# Reading a nanobody's interface with a DUF2794 protein

A helix and a neighboring stretch of β-sheet form the surface that this nanobody covers on its target, a DUF2794 domain-containing protein from Alphaproteobacteria. The helix offers mostly nonpolar side chains, while the sheet mixes nonpolar, aromatic and charged ones. All structures and binding outcomes here are computational estimates, and none has been measured.

Target sequence: MARLPPEDAVSQPPRRTIFFDRRELGAILSAYGRGVAQGDWKDYAMDALSDRALFSIYRRASENPLYQIEKRPELANRQGAWAILSAQGMVLRRGRDLATLLRFFDRKRFALIGE

Starting nanobody: EVQLVESGGGVVQPGGSLRLSCAASGFTFEIYRMYWYRQAAGIERELIASIAIFSSPKYVKSVKGRFTISRDNSENTMYLQMNSLRAEDTGLYYCAKSKRANSLDIFEPPEAMDYWGQGTLVTVSS

Co-folded model of the target and the binder:
């Protein structure tokens, strides 16, 4: 659902939105903090939608995100609930385990440093 | 229930200092960009400063160099250290929470905030 208040919240039953829980946020923010410390990432934004949650990573606030970390619980029993998306919305990696998925950023960060 | 409670306002002479606090509860404080706004009589609320995790604090031109925003995520509290106060700093000071959890360095209007504190009054006069 949009980040804006529900259009007719008084007359609507409670709606479910997908969000990151406390453990998930901790893992995501830890990975984000490492990217910030490296100087490649400047800003983030989060969205809670009806079918997914997004953590968007930016180089500049006025640009498209560099990456998005996506949680889609409907895919949990298939290819996995977690994905990393490119700036164009392409799935760069999908998986069932968030911590394993987030290593995608560690390998990219390590490769850049180790050059 | 989300609550934001400001404190630390008072009467101070020009050139003086005050330290404001904003105690937050009812949400995951650390992931939100938090804001200080102020409102002088008869004027719209104006943004003063904001702070997010992993980002440099942001200030409007009129307070940069005089005010320092900070936060203590372990205590769910945001602060505003105000130094070199001027008469034009007189007003009601509010803390606010944005609707969207983000660290984006953009100027957000008051309509982008979903919760406000009650305000704490700062009076700068001789």
């Amino acid at each position: 659902m949009a980040r804006l208040p529900p259009e007719d919240a008084v007359s609507q039953p409670p709606r479910r939105t997908i969000f990151f829980d406390r453990r998930e946020l901790g893992a995501i923010l830890s990975a984000y903090g490492r990217g910030v410390a490296q100087g490649d990432w400047k800003d983030y934004a989060m969205d809670a939608l009806s079918d997914r949650a997004l953590f968007s990573i930016y180089r500049r606030a006025s640009e498209n995100p560099l990456y998005q970390i996506e949680k889609r619980p409907e895919l949990a029993n298939r290819q996995g609930a977690w994905a990393i998306l490119s700036a164009q919305g392409m799935v760069l990696r999908r998986g069932r385990d968030l911590a394993t998925l987030l290593r995608f950023f560690d390998r990219k960060r390590f490769a850049l440093i180790g050059e | 229930e989300v609550q934001l409670v400001e404190s630390g306002g008072g009467v101070v002479q020009p050139g003086g200092s005050l330290r404001l606090s904003c105690a937050a509860s009812g949400f995951t404080f650390e992931i939100y960009r938090m804001y200080w706004y102020r409102q002088a009589a008869g004027i719209e609320r104006e943004l003063i400063a904001s702070i997010a995790i992993f980002s440099s604090p942001k200030y409007v031109k009129s307070v940069k160099g005089r005010f320092t925003i900070s936060r203590d995520n372990s205590e769910n509290t945001m602060y505003l250290q105000m130094n070199s106060l001027r008469a034009e700093d007189t007003g009601l000071y509010y803390c606010a929470k944005s609707k969207r959890a983000n660290s984006l360095d953009i100027f957000e209007p008051p309509e982008a905030m979903d919760y406000w504190g009650q305000g704490t009054l700062v009076t700068v006069s001789s």

Numbering runs sequentially along each chain, without an antibody scheme. All three binding loops, CDR1 to CDR3, reach the target. Each trial alters the parent sequence, meaning the best design so far, and is compared with it.

## CDR3 along the target's strand

The binder's Arg100 lies against target Ala45 and forms a salt bridge with Asp47. With Arg100→Thr, would the binder hold on more firmly? No, less firmly, by prediction. No reliable pose emerges, but threonine is short and neutral, so losing the charge pair is a likely cause.

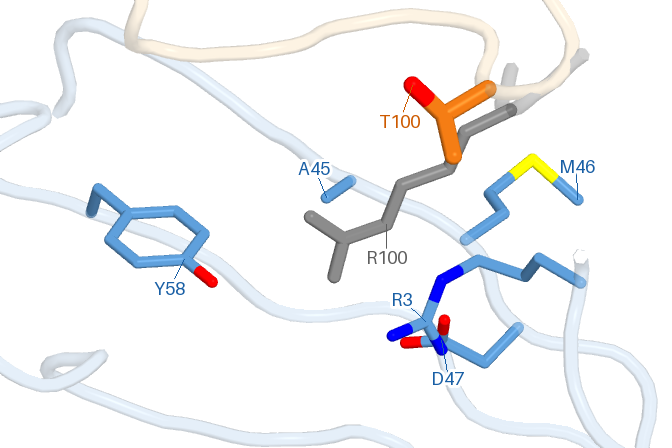
Arg100→Thr overlaid on the parent's pose, with the old side chain gray, the new one orange, and target residues including Ala45 and Asp47 blue. Throughout, dashed lines are the polar contacts of just the one model drawn; the discussion ignores those that don't recur across predictions.

Next door, the binder's Ala101 touches target Met46, and their backbones share a hydrogen bond. Would Ala101→Met hurt binding? Yes, it is predicted to hurt. The new contacts are uncertain, though a long side chain may not fit where two backbones approach so closely.

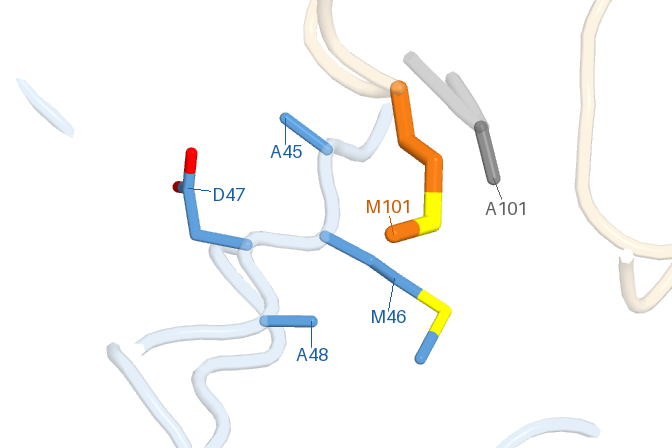
Ala101→Met beside target Ala45, Met46 and Asp47.

The binder's Phe54 rests on target Tyr32, its Arg100 pairs with target Asp47, and its Leu104 sits among target Asp43, Tyr58 and Ala61. Do Phe54→Leu, Arg100→Tyr and Leu104→Arg give the target a stronger partner? No, a weaker one is predicted, with no dependable placement. An aromatic contact, a salt bridge and a nonpolar contact all change together, so the blame cannot be divided.

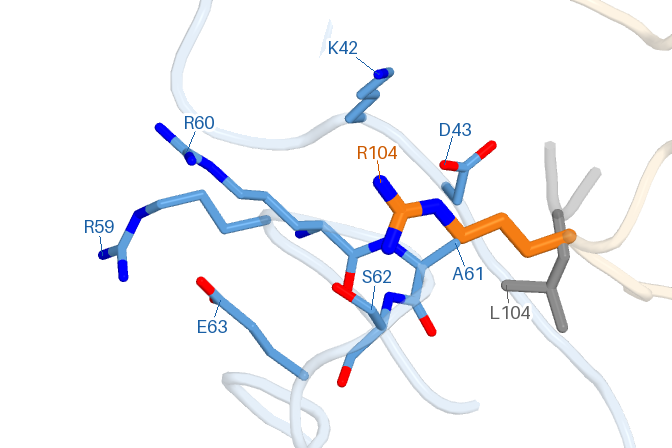
Leu104→Arg on the parent's pose, near target Asp43, Arg60 and Ala61.

Return to the binder's Ala101, backbone to backbone with target Met46. Would Ala101→Leu make the hold firmer? No, the modelled hold loosens. Leucine's position is unresolved, but its agreement with methionine suggests that this site has little room for nonpolar bulk.

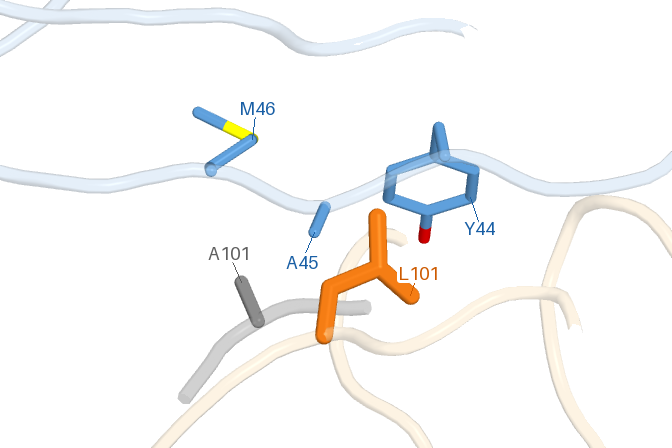
Ala101→Leu on the parent's pose, beside target Tyr44, Ala45 and Met46.

The binder's Ser103 hydrogen-bonds to target Asp43 and to the backbone of Tyr44, against which it also rests. Would Ser103→Ala harm the interaction? Yes, binding is expected to suffer. The pose is uncertain, but alanine is serine without the hydroxyl, which points to that group's hydrogen bonds as the loss.

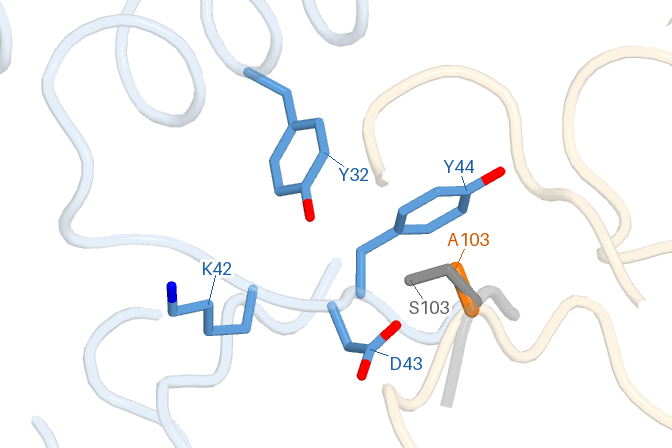
Ser103→Ala near target Lys42, Asp43 and Tyr44.

Does Ser103→Tyr, at that same spot beside target Asp43 and Tyr44, make a stronger partner than the parent sequence? No, the computed partner is weaker and cannot be placed reliably. Tyrosine carries its hydroxyl at the far end of a large ring, probably too far out to reproduce serine's bonds.

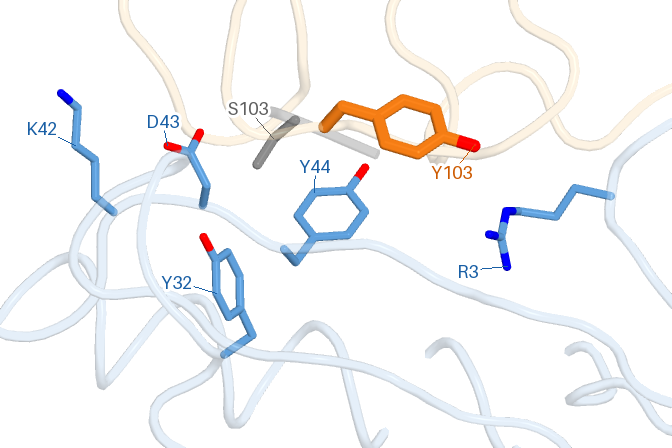
Ser103→Tyr on the parent's pose, near target Tyr32, Asp43 and Tyr44.

## CDR2 at the helix, CDR3 at the sheet

The binder's Phe54 meets Tyr32 on the target's helix. Would Phe54→Gln tighten the grip? No, the predicted grip is looser. There are no trustworthy contacts to inspect, but a flexible polar amide is plausibly a poor replacement for a flat, nonpolar ring.

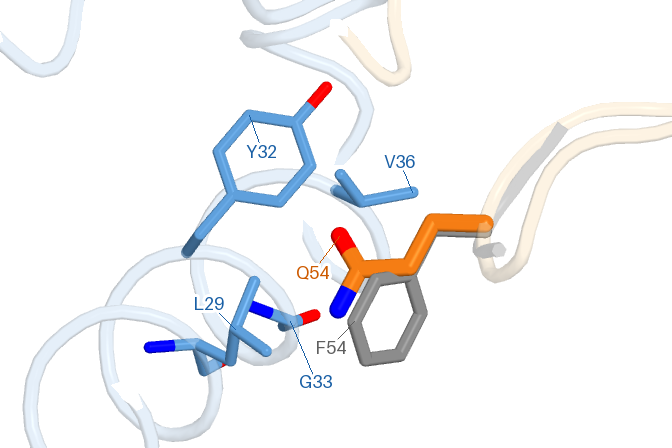
Phe54→Gln on the parent's pose, facing target Leu29, Tyr32, Gly33 and Val36.

On the binder, Ser55 has no lasting contact, Asn102 leans on target Ala45, and Leu104 meets target Asp43, Tyr58 and Ala61. Would Ser55→Glu, Asn102→Phe and Leu104→Ile hurt? Yes, they are predicted to weaken binding, and the arrangement becomes unclear. Added negative charge, extra bulk near the strand or altered branching could each be responsible.

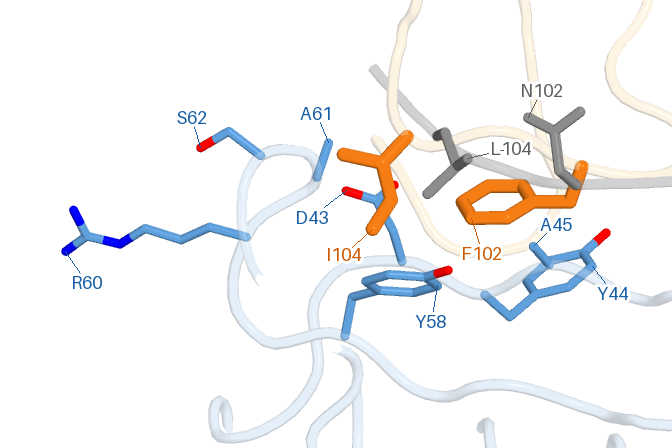
Leu104→Ile and Asn102→Phe on the parent's pose, near target Asp43, Ala45 and Tyr58.

Now take the binder's Asn102 alone, against target Ala45. Does Asn102→Gly give the target a stronger partner? Yes, a far stronger one by prediction, and this variant becomes the parent sequence. Gly102 only grazes target Tyr44 and Ala45, while the binder's Ile53 gains a contact with target Leu29.

Glycine has no side chain and can adopt backbone angles that are difficult for other residues. It may relieve crowding or strain between binder residues 101 and 103, both bonded to the target's backbone, and so let the other loops settle. A residue that touches the target is not necessarily helping.

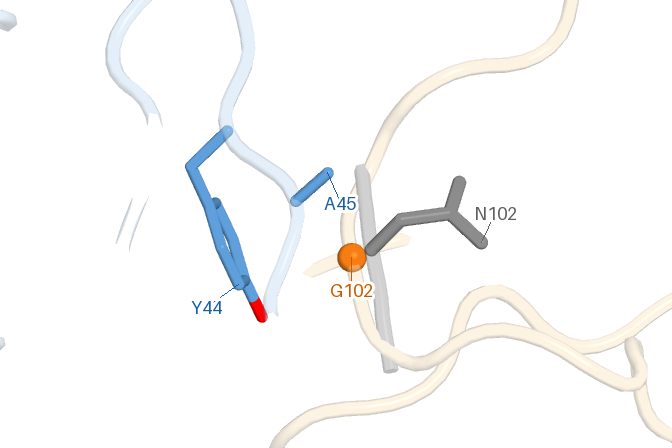
Asn102→Gly beside target Tyr44 and Ala45.

The binder's Phe54 now covers target Tyr32, Gly33 and Val36, and its Leu104 reaches target Asp43, Ala45, Tyr58 and Ala61. With Phe54→His and Leu104→Ile, would the binder hold more firmly? No, far less firmly in the prediction, which settles on no clear pose. Histidine is more polar than phenylalanine, and isoleucine branches nearer the backbone than leucine. Either might spoil a close fit.

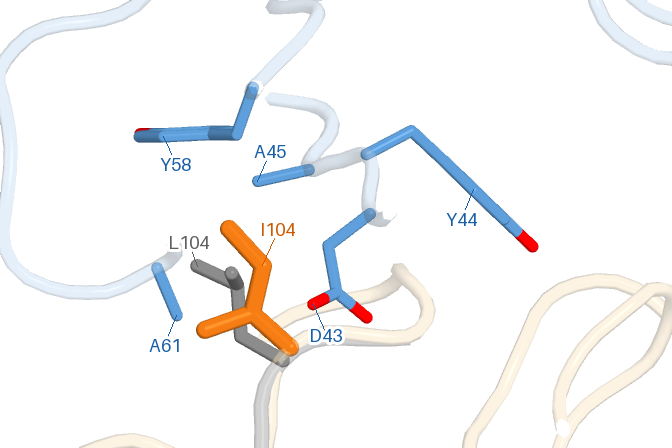
Leu104→Ile on the parent's pose, among target Asp43, Ala45, Tyr58 and Ala61.

The binder's Arg100 still pairs with target Asp47, its Ser103 bonds to target Asp43 and Tyr44, and its Ile106 brushes target Ala61. Would Arg100→Trp, Ser103→Pro and Ile106→Pro damage binding? Yes, the predicted damage is large. No dependable structure shows why, but tryptophan cannot form the salt bridge, and proline at 103 lacks both serine's hydroxyl and its backbone NH.

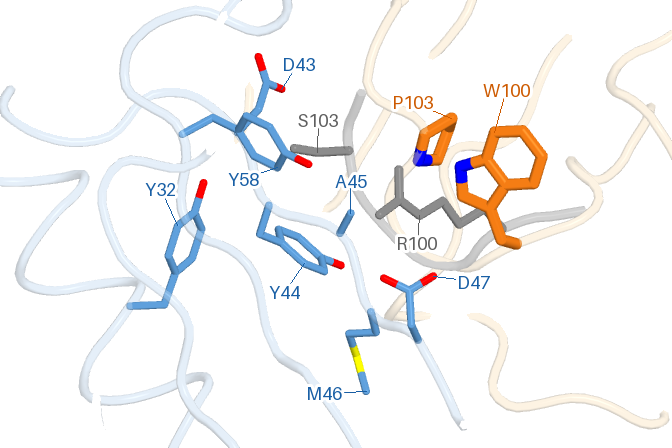
Arg100→Trp and Ser103→Pro on the parent's pose, along target Asp43 through Asp47.

The binder's Ser98 makes no consistent target contact, and its Ile106 just reaches target Ala61. Do Ser98→Gly and Ile106→Pro make a stronger partner? Yes, a stronger one is predicted, and both substitutions join the parent sequence. Neither new residue keeps in touch with the target, so contacts do not explain the gain. The pair may favor a suitable CDR3 shape, though neither can be credited alone. Pro106 also appears in the previous trial, a reminder that a losing combination does not condemn each of its members.

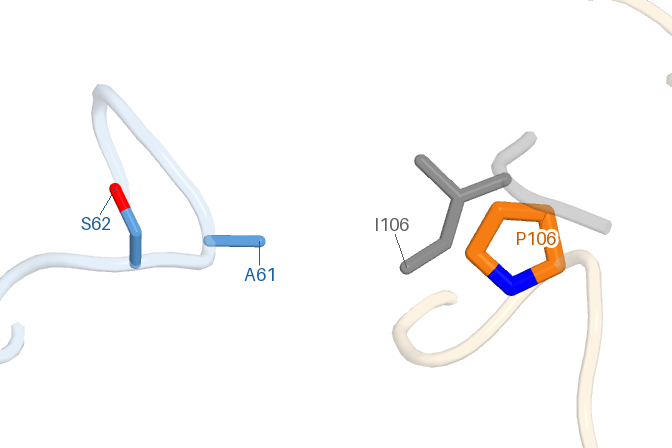
Ile106→Pro near target Ala61 and Ser62.

## CDR1 and its neighboring loops

The binder's Ile31 contacts target Met46 and bonds through its backbone to target Tyr44. Its Phe54 covers the helix, and its Ser103 bonds to the strand. Would Ile31→Ser, Phe54→Val and Ser103→Tyr secure a firmer hold? No, the computed hold is much weaker, and its geometry is in doubt. Tyr103 is already unfavorable alone in an earlier parent sequence, and shrinking two nonpolar side chains may add to the cost.

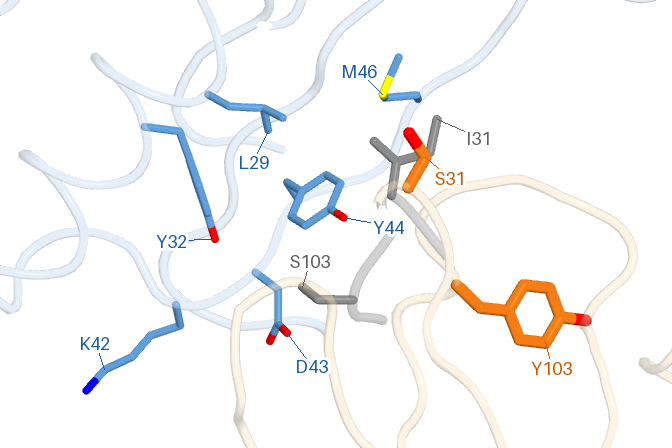
Ser103→Tyr and Ile31→Ser on the parent's pose, near target Asp43, Tyr44 and Met46.

The binder has its own Tyr32, which only skims target Tyr44. Would Tyr32→Val in the binder hurt? Yes, it is predicted to hurt badly, leaving no credible pose. So light a contact does not account for so large a loss. The ring may instead support the nanobody's own loops in a way that valine cannot.

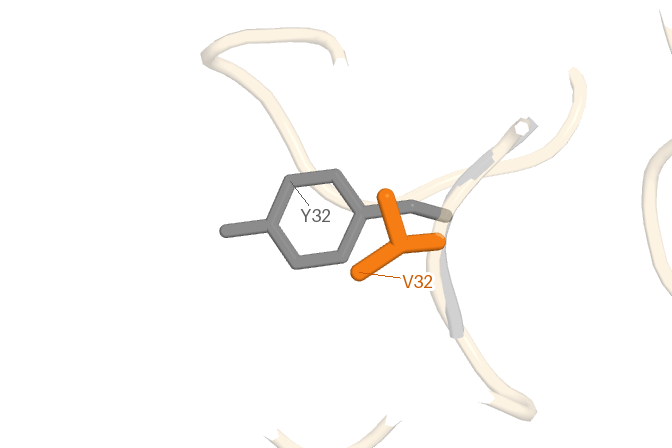
The binder's Tyr32→Val, with no target residue close enough to be drawn.

The binder's Glu30 lightly touches target Leu29 and Tyr44, its Ile53 rests against both, and its Ser55 has no regular partner. Do Glu30→Met, Ile53→Leu and Ser55→Arg give the target a stronger partner? Yes, the modelled partner is stronger, and all three enter the parent sequence.

Met30 keeps the same glancing contacts, Leu53 sits against target Leu29 but no longer Tyr44, and Arg55 forms a salt bridge with target Asp43. That new charge pair is an appealing explanation, although no variant separates it from the other two substitutions.

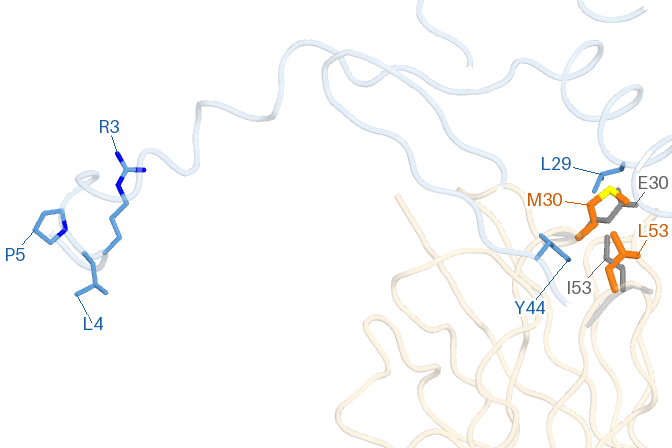
Ile53→Leu and Glu30→Met near target Leu29 and Tyr44.

## Across helix and strand

The binder's Leu53 now contacts target Leu29, its Phe54 lies over target Tyr32 and Gly33, and its Ser103 bonds to target Asp43 and Tyr44. With Leu53→Ile, Phe54→Ile and Ser103→Thr, would the grip be firmer? No, it is expected to be far looser, and the new contacts cannot be trusted. Earlier parent sequences accommodate Ile53, so suspicion falls more on the lost ring or on threonine, which keeps a hydroxyl but adds a methyl group beside the strand.

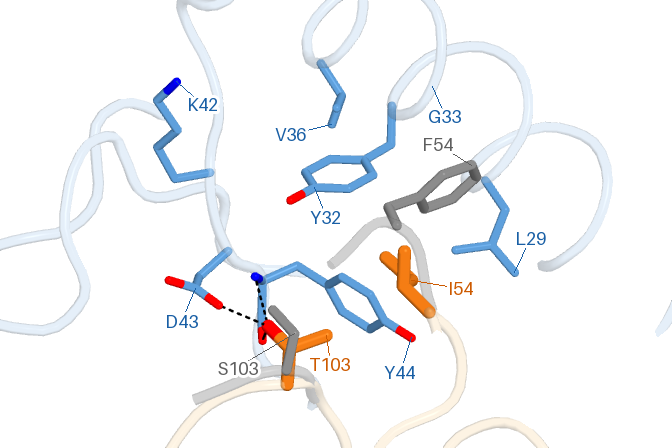
Ser103→Thr and Phe54→Ile near target Tyr32, Gly33, Asp43 and Tyr44.

While the binder's Leu53 meets target Leu29, its Ala101 and Ser103 pair with the backbones of target Met46 and Tyr44, respectively. Would Leu53→Ile, Ala101→Pro and Ser103→Pro impair binding? Yes, severely, according to the prediction. The pose is undetermined, but proline restricts the backbone and cannot donate a hydrogen bond, so two prolines here could well disrupt the pairing.

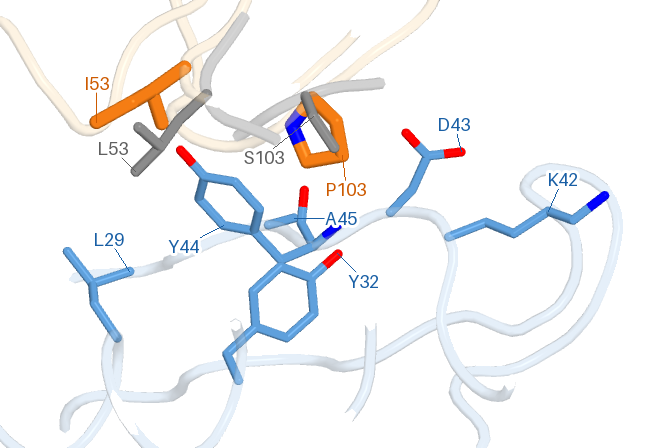
Ser103→Pro and Leu53→Ile on the parent's pose, near target Leu29, Asp43 and Tyr44.

The binder's Ile31 nestles against target Leu25 and Met46, while its Arg55 and Ser103 both engage target Asp43. Do Ile31→Arg, Arg55→Gly and Ser103→Arg make a stronger partner? No, a far weaker one is computed, without a convincing placement. Possible causes include charge on a nonpolar patch, the missing salt bridge and a long side chain in serine's place.

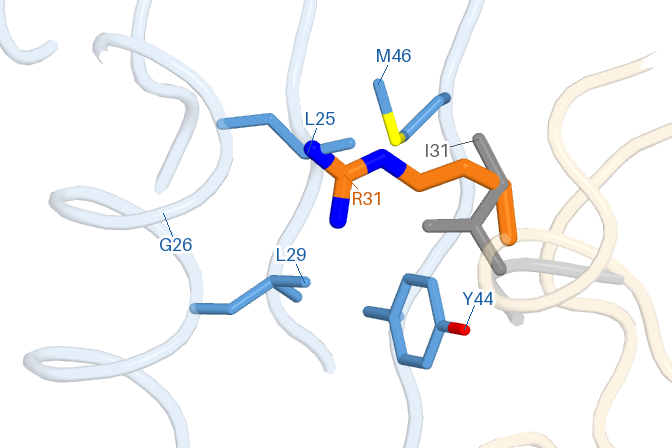
Ile31→Arg on the parent's pose, near target Leu25, Leu29 and Met46.

## The whole interface

The best design overall carries Glu30→Met, Ile53→Leu, Ser55→Arg, Ser98→Gly, Asn102→Gly and Ile106→Pro. It is predicted to bind far better than the starting nanobody, and its interface is modelled with confidence.

Final sequence: EVQLVESGGGVVQPGGSLRLSCAASGFTFMIYRMYWYRQAAGIERELIASIALFRSPKYVKSVKGRFTISRDNSENTMYLQMNSLRAEDTGLYYCAKGKRAGSLDPFEPPEAMDYWGQGTLVTVSS

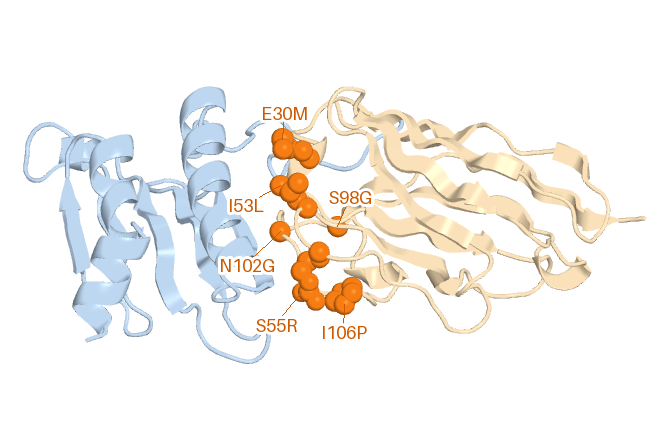
The final complex, with the target pale blue, the binder pale orange, and side chains that differ from the start as orange spheres.

The predictions favor a compact CDR3 that pairs with the backbone of target Tyr44 and Met46. That means alanine at binder position 101, glycine at 102 and serine at 103, where a small hydroxyl-bearing side chain can also reach target Asp43. They favor positive charge opposite the target's aspartates: binder Arg100 at Asp47 and, on less direct evidence, Arg55 at Asp43.

Around that center, the favored binder places nonpolar side chains: aromatic Phe54 on target Tyr32 and Gly33, Leu53 on target Leu29, Ile31 on target Leu25 and Met46, and Leu104 by target Tyr58 and Ala61. Of these four positions, only 54 is tested alone. The binder's Tyr32 also appears worth keeping despite its slight contact.

The predictions argue against bulk at binder positions 101 and 103, removing the hydroxyl of Ser103 or the charge of Arg100, and putting a polar residue at 54. Judging from combined substitutions, proline is best kept out of the strand-pairing segment, though it is accommodated farther along the loop at 106.